Mutating a minibinder against a DUF1349 domain-containing protein

The target is a DUF1349 domain-containing protein from Alphaproteobacteria.

Target sequence: MKLENLIDFEWLNEPENVNFADKEIRLVANANTDFWQALHHQIKKDNAHFFYKKTEGNFSFVVKWRFENTTPFKQCGIMARIDERNWFKASLLSKDENSPEIGTCLTVQGYSDWAGAMLSDMPNEIFYKLERRGDDFVCYYSLDGQTYIRLRQFYLRGVESEIKIGAYLASPQNESFEAVLDEIDFA

Starting binder sequence: QDQASIAREVGLLLKRVRRRRRSGSNDEEERQQLIEMARRILKAAREAGGSEDFIAVAKKILEILER

Co-folded model of the target and the binder:
């Protein structure tokens, strides 16, 4: 990671602990944080942490995370966002060590979903890639930075306009979550 | 000065520069304070056996502010 390139990035809901080190950022997600919208159940969570750059047009964007433990439901991933009610996220979302899960959420007009798949093992690092071509997006993950596996192809309204792209982290339960951001840039 | 304290100063410098750019500020006193802070970080990072990243951040900020 080149820290000088982060001058153009901004925070939505900056976490209390942001610590720079050589070629990495150590971050602590605050407890009781998430990005999740279920307006039909009067649930609105938009207090998780998003480090982003505004961009237009086609792109390929990569984030790399390292962590010790993502259980329960601690998240660090990639996000594309138009506004509070219209966004995409990808992360691990594991209940416990025997339930390693990776998945995606596409939120449209305040209605979130979740599509997940089980992993064979709990990873301690992960890459996400998000590619935009016209009004289509494709998200991938990789456990080694070389072999990328497609998670989801999706459409996000407003593709002809500016979008926020970046890294996100959250800790939905009553404990914090520490993770290391090793890479965040356009590819 | 140790690596942890330099890293904290880098974080503060980046936060102040981002805030200044967002606000569109042209405050000359603030600009000079940020230049001095970047120069202190650059010197400290080189003397501490230099994180290349901390050196590069300080240099980039000086380029931006001294134009």
């Amino acid at each position: 990671m080149k820290l000088e390139n982060l001058i153009d990035f901004e925070w939505l809901n900056e976490p209390e602990n942001v610590n720079f080190a050589d070629k990495e950022i150590r971050l602590v997600a605050n407890a009781n944080t998430d990005f999740w919208q279920a307006l039909h159940h009067q649930i609105k969570k938009d207090n998780a942490h998003f480090f982003y750059k505004k961009t237009e047009g086609n792109f390929s964007f990569v984030v790399k995370w390292r962590f010790e433990n993502t259980t329960p439901f601690k998240q660090c991933g990639i996000m594309a966002r138009i506004d509070e009610r219209n966004w995409f996220k990808a992360s691990l979302l594991s209940k416990d060590e025997n339930s390693p899960e990776i998945g995606t959420c596409l939120t449209v007009q305040g209605y979130s979903d979740w599509a997940g798949a089980m992993l064979s093992d709990m990873p301690n690092e992960i890459f996400y890639k998000l590619e935009r071509r016209g009004d289509d997006f494709v998200c991938y993950y990789s456990l080694d930075g070389q072999t990328y596996i497609r998670l989801r192809q999706f459409y996000l309204r407003g593709v002809e306009s500016e979008i926020k792209i970046g890294a996100y982290l959250a800790s939905p339960q009553n404990e914090s979550f520490e993770a290391v951001l090793d890479e965040i840039d356009f590819a | 000065q140790d690596q942890a304290s330099i890293a904290r100063e880098v974080g503060l410098l980046l936060k102040r520069v981002r805030r200044r750019r967002r606000s569109g500020s042209n405050d000359e006193e603030e600009r000079q304070q940020l230049i001095e802070m970047a120069r202190r970080i650059l010197k400290a990072a080189r003397e501490a056996g230099g994180s290349e990243d901390f050196i590069a951040v300080a240099k980039k900020i000086l380029e931006i502010l001294e134009r």

All structures and binding effects described here are computed and would need experiments to confirm them.

The first candidate changes the starting binder, our current lead, by Ala7 to Ile and Glu52 to Gln. Ala7, in helix 1, grazes target Phe20, while Glu52, in helix 3, has no steady partner. The predicted interface is likely worse than the lead's. No reliable binding pose emerges, so contacts cannot explain why.

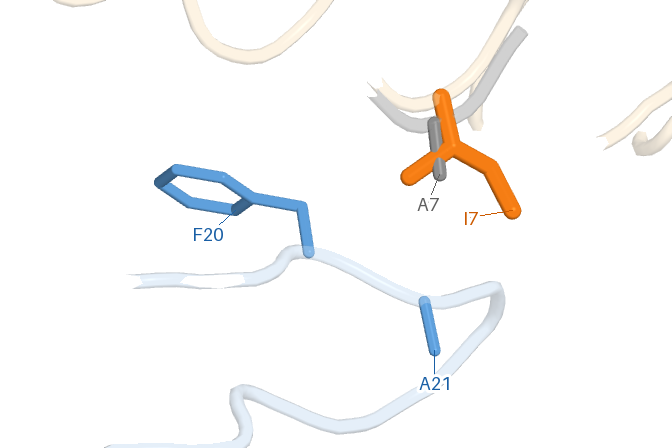
Ala7 to Ile near target Phe20 and Ala21, with the old side chain gray, the new one orange and target residues blue. Here and below, any dashes link polar atoms that lie close in one sampled model; some don't hold up in repeat predictions, and the text doesn't count them.

Next is Asp53 to Asn, in helix 3. The aspartate touches target Leu3 and Lys23 and hydrogen-bonds to the Lys23 backbone, but lies near the target's acidic Glu4 and Asp22. Predicted affinity increases greatly, and this becomes the current lead. Asn53 hydrogen-bonds to the backbone of target Met1, Leu3 and Asp22. The neutral amide probably relieves charge repulsion while supplying a hydrogen-bond donor.

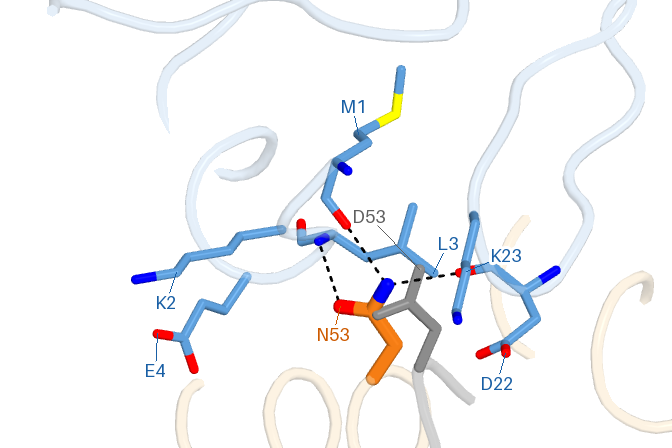
Asp53 to Asn among target Met1, Leu3, Glu4, Asp22 and Lys23.

Val17 to Leu comes with Asn53 to Val. Val17, in helix 1, brushes target Ile7, and Asn53 makes the backbone bonds just described. This binder is predicted to be severely impaired relative to the lead. Leu17 remains marginal, while Val53 rests against target Leu3 and Asp22 without hydrogen bonding. Losing those bonds is the likeliest cause, although the mutations are not separated.

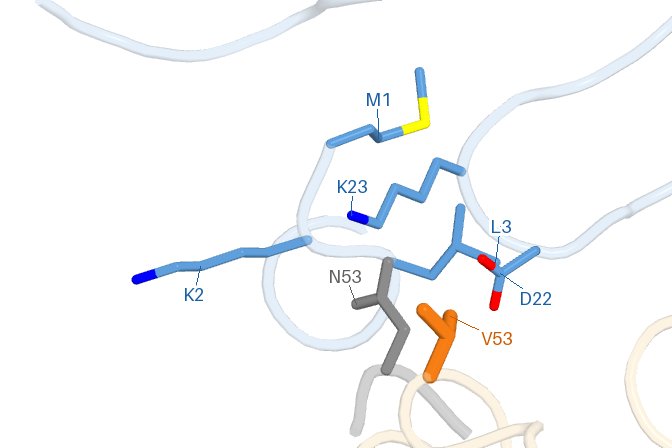
Asn53 to Val near target Met1, Leu3 and Asp22.

In helix 3, a candidate combines Phe54 to Ile with Ile61 to Met. Phe54 lies against target Leu3, Ala21 and Asp22, and Ile61 against target Ile7. The modelled interface is about as good as the lead's, and neither mutation is kept. Ile54 makes only faint contact, while Met61 still meets target Ile7. Small gains along helix 1 may offset the looser fit.

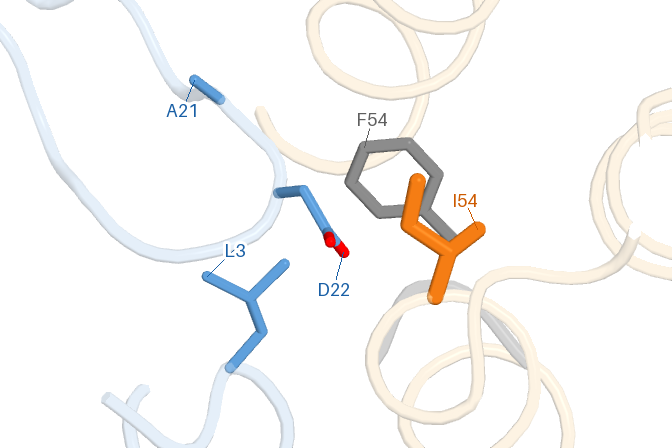
Phe54 to Ile beside target Leu3, Ala21 and Asp22.

Ala7 to Ile is now paired with Ile64 to Met. Ala7 skims target Phe20 and Ala21, and Ile64, in helix 3, touches target Ile7. Predicted affinity decreases from the lead's. The binder's new Ile7 presses against target Ala21, and Met64 retains the old contact. Both weaker candidates containing Ala7 to Ile could reflect limited room there.

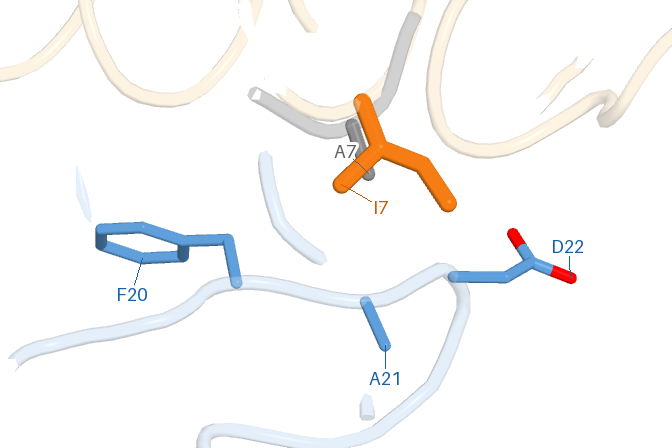
Ala7 to Ile near target Phe20, Ala21 and Asp22.

Lys15 to Arg alters a helix 1 residue that, in the lead, only just reaches target Glu14. Modelled binding is essentially unchanged, so lysine stays. Arg15 forms a salt bridge with target Glu14, but such pairs often gain little when they must compete with water.

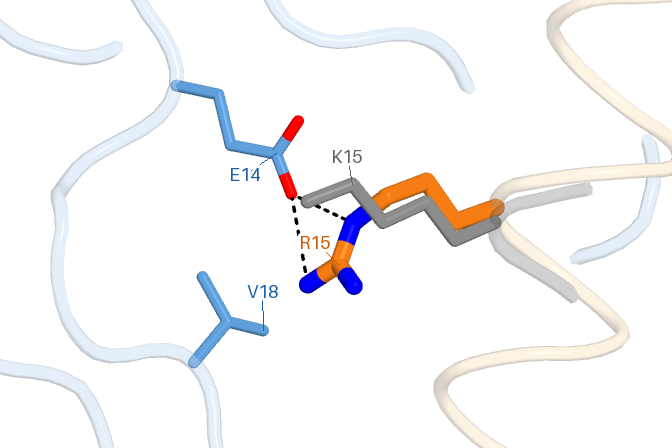
Lys15 to Arg near target Glu14 and Val18.

The next candidate has Ala7 to Thr and Phe54 to Met. Both original residues border target Ala21, Ala7 lightly and Phe54 more firmly. The predicted interface is likely worse than the lead's. Thr7 leans on target Ala21, while Met54 keeps target Asp22 but loses Leu3 and Ala21. Crowding at position 7 or reduced packing at 54 could be responsible.

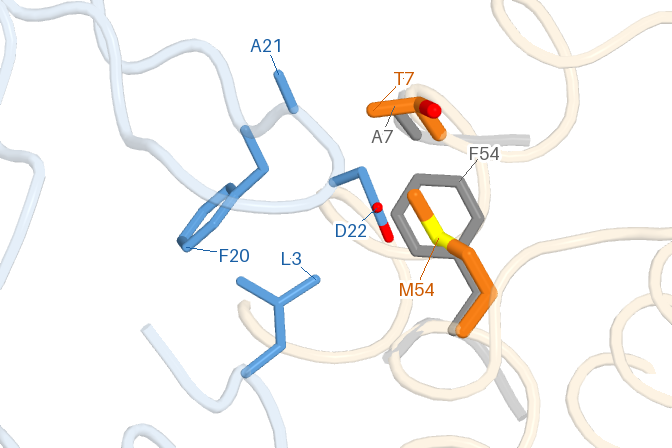
Phe54 to Met and Ala7 to Thr near target Leu3, Phe20, Ala21 and Asp22.

Ala7 to Gly accompanies Ser51 to Leu. Ala7 lightly touches target Phe20 and Ala21, and Ser51, in the loop before helix 3, hydrogen-bonds to target Asp22. Predicted affinity increases, and both mutations enter the current lead. Gly7 merely grazes target Phe20, and Leu51 nestles against target Asp22, which gains hydrogen bonds with binder Gln3 and Glu52. Binder Arg22 also pairs with target Glu10. Removing a side chain may let the binder settle closer, though leucine could equally contribute.

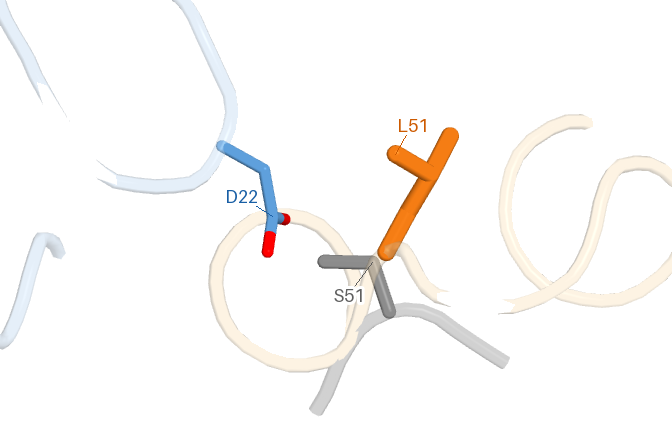
Ser51 to Leu beside target Asp22.

Lys15 to Arg is combined with Lys59 to Gln. Lys15 is at the fringe of target Glu14, and Lys59, in helix 3, has no lasting target contact. The binder is predicted to bind much as the lead does, and neither mutation is retained. Arg15 again bridges to target Glu14, and Gln59 finds no partner, suggesting that neither site matters much.

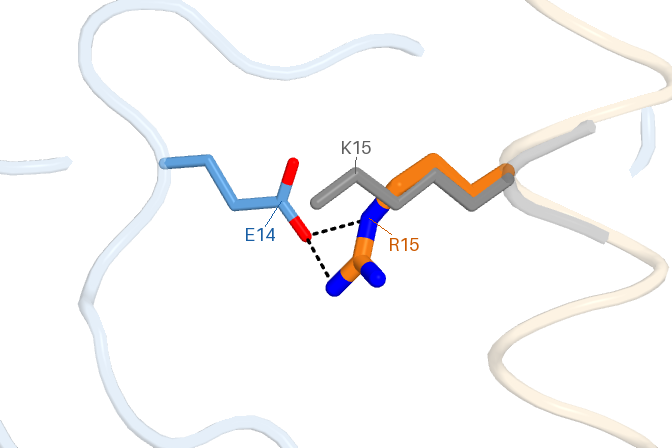
Lys15 to Arg beside target Glu14.

Next come Gln3 to Glu and Val57 to Leu. Gln3, in helix 1, hydrogen-bonds to the backbone of target Asp22, while Val57, in helix 3, contacts target Leu3 and Glu4. The computed interface is likely better, making this the current lead. Glu3 keeps the bond and touches target Ala21, and Leu57 extends to target Ile7. The longer leucine may fill this hydrophobic patch better, but the credit cannot be divided.

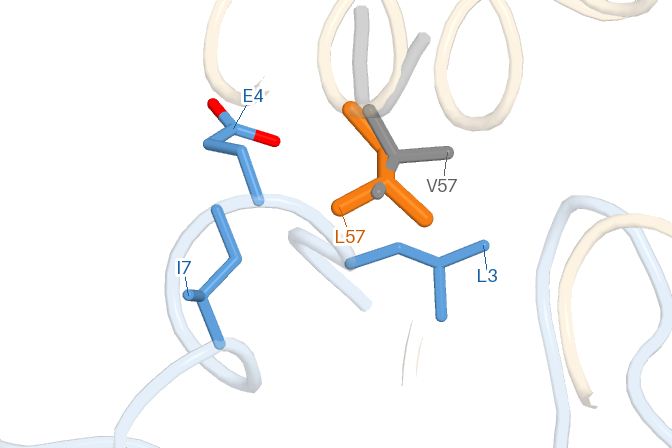
Val57 to Leu against target Leu3, Glu4 and Ile7.

Lys15 to Arg is tried alone on this lead, where lysine already forms a salt bridge with target Glu14. Predicted affinity is maintained, and the lead stands. Arginine makes the same bridge, so the two positive side chains appear interchangeable.

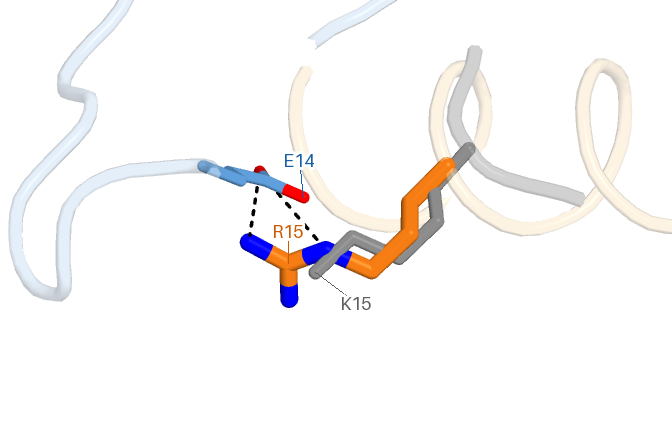
Lys15 to Arg next to target Glu14.

Glu66 to Arg reverses a charge near the end of helix 3, where the glutamate has no stable target contact. Predicted binding is about the same, and the mutation is dropped. Arg66 also stays clear of the target, probably too distant for its charge to matter.

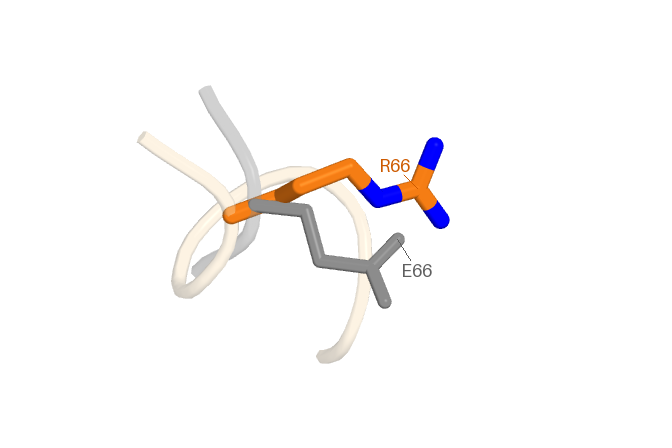
Glu66 to Arg, with no target residue close enough to be drawn.

Another candidate joins Ile61 to Met with Ile64 to Thr. Both isoleucines rest on target Ile7. The predicted interface is likely better, and both mutations pass into the current lead. Met61 keeps the contact and Thr64 gives it up. Meanwhile binder Arg21 trades its salt bridge with target Asp8 for hydrogen bonds to the backbone of target Ile7 and Phe9. The pair may permit better seating, though neither mutation has been tested alone.

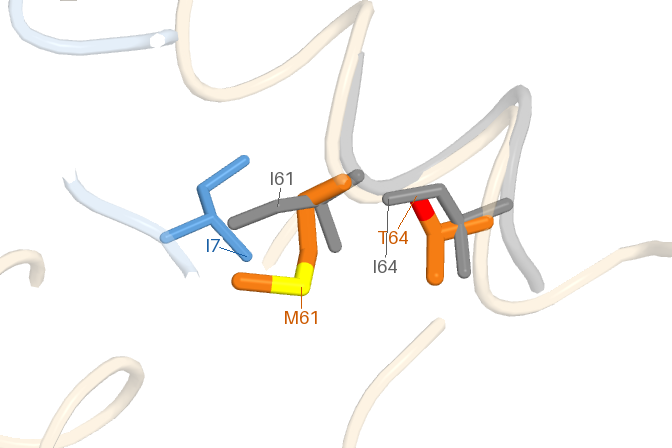
Ile61 to Met and Ile64 to Thr near target Ile7.

In helix 1, Glu3 to Lys comes with Arg18 to Tyr. Glu3 bonds to the backbone of target Asp22, while Arg18 lies along target Glu10 and forms a salt bridge with target Glu14. Predicted affinity decreases relative to the lead. Lys3 loses contact, Tyr18 keeps only the packing, and binder Arg21 loses its links to target Phe9 and Glu10. These combined polar losses may explain the decline.

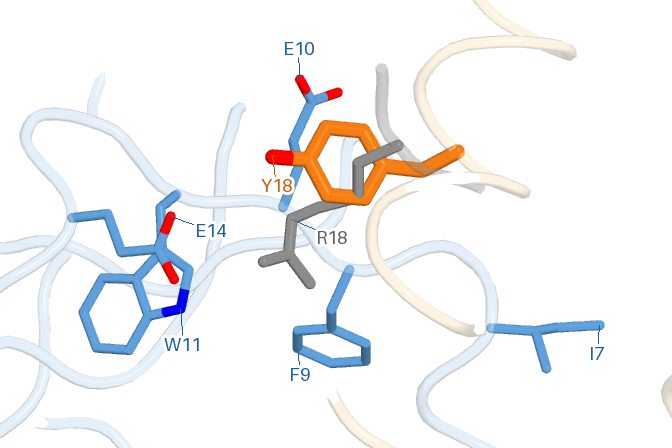
Arg18 to Tyr near target Phe9, Glu10, Trp11 and Glu14.

Gly7 to Phe is paired with Glu52 to Arg. Gly7 skims target Phe20, and the backbone of Glu52 hydrogen-bonds to target Asp22. This binder is predicted to be heavily impaired compared with the lead. Phe7 contacts target Phe20 and Ala21, but Arg52 scarcely reaches target Asp22, and binder Glu3 and Arg18 lose their earlier polar links. The bulky ring plausibly wedges the surfaces apart, although the arginine may share responsibility.

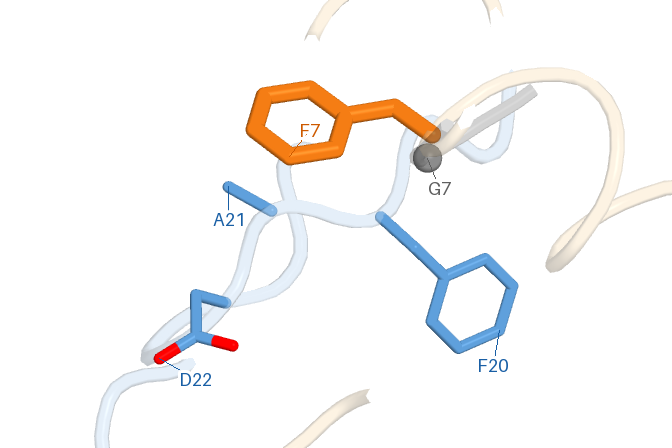
Gly7 to Phe near target Phe20, Ala21 and Asp22.

Arg18 to Glu is combined with Glu52 to Ala. Arg18 engages target Glu10 and Glu14, and Glu52 holds target Asp22 through its own backbone. The predicted interface is likely equal to the lead's, so the lead stays. Glu18 sits near both acidic target residues, but it and binder Arg22 gain hydrogen bonds to the backbone of target Trp11, perhaps offsetting the repulsion. Ala52 preserves the backbone bond, which needs no particular side chain.

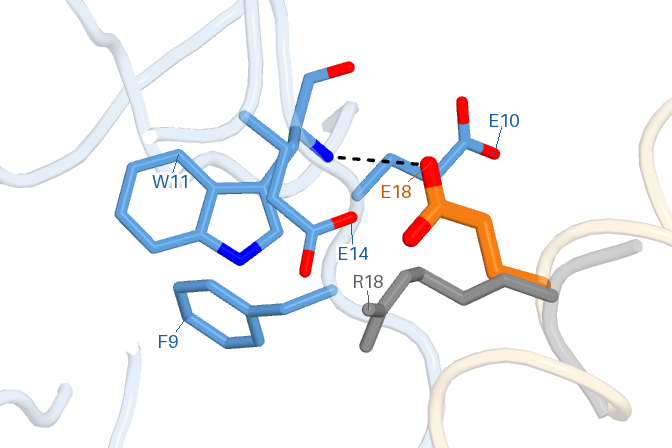
Arg18 to Glu near target Glu10, Trp11 and Glu14.

The best design overall carries Gln3 to Glu, Ala7 to Gly, Ser51 to Leu, Asp53 to Asn, Val57 to Leu, Ile61 to Met and Ile64 to Thr. It is predicted to bind far better than the starting binder, with a confidently modelled interface.

Final binder sequence: QDEASIGREVGLLLKRVRRRRRSGSNDEEERQQLIEMARRILKAAREAGGLENFIALAKKMLETLER

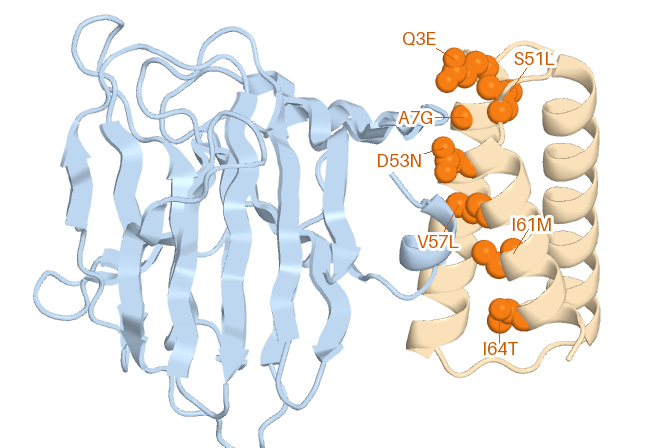
The whole final complex, with the target pale blue, the binder pale orange and side chains that differ from the start as orange spheres.

The predictions favor a binder that surrounds target Asp22 with hydrogen bonds. The clearest preference is neutral, polar asparagine at binder position 53, supported by Glu3, the backbone at 52 and 54, and packing from Leu51. Hydrophobic binder residues Val10, Leu14, Phe54, Leu57 and Met61 cover target Leu3, Ile7, Phe20 and Ala21. Binder Arg21 and Arg22 complement target Glu10, with Arg21 also gripping the nearby backbone, whereas salt bridges to target Glu14 seem optional.

The predictions argue against aspartate at binder position 53, and probably against a purely hydrophobic residue there. They also favor keeping position 7 tiny: every candidate with something larger than alanine there fares worse, although each carries a second mutation.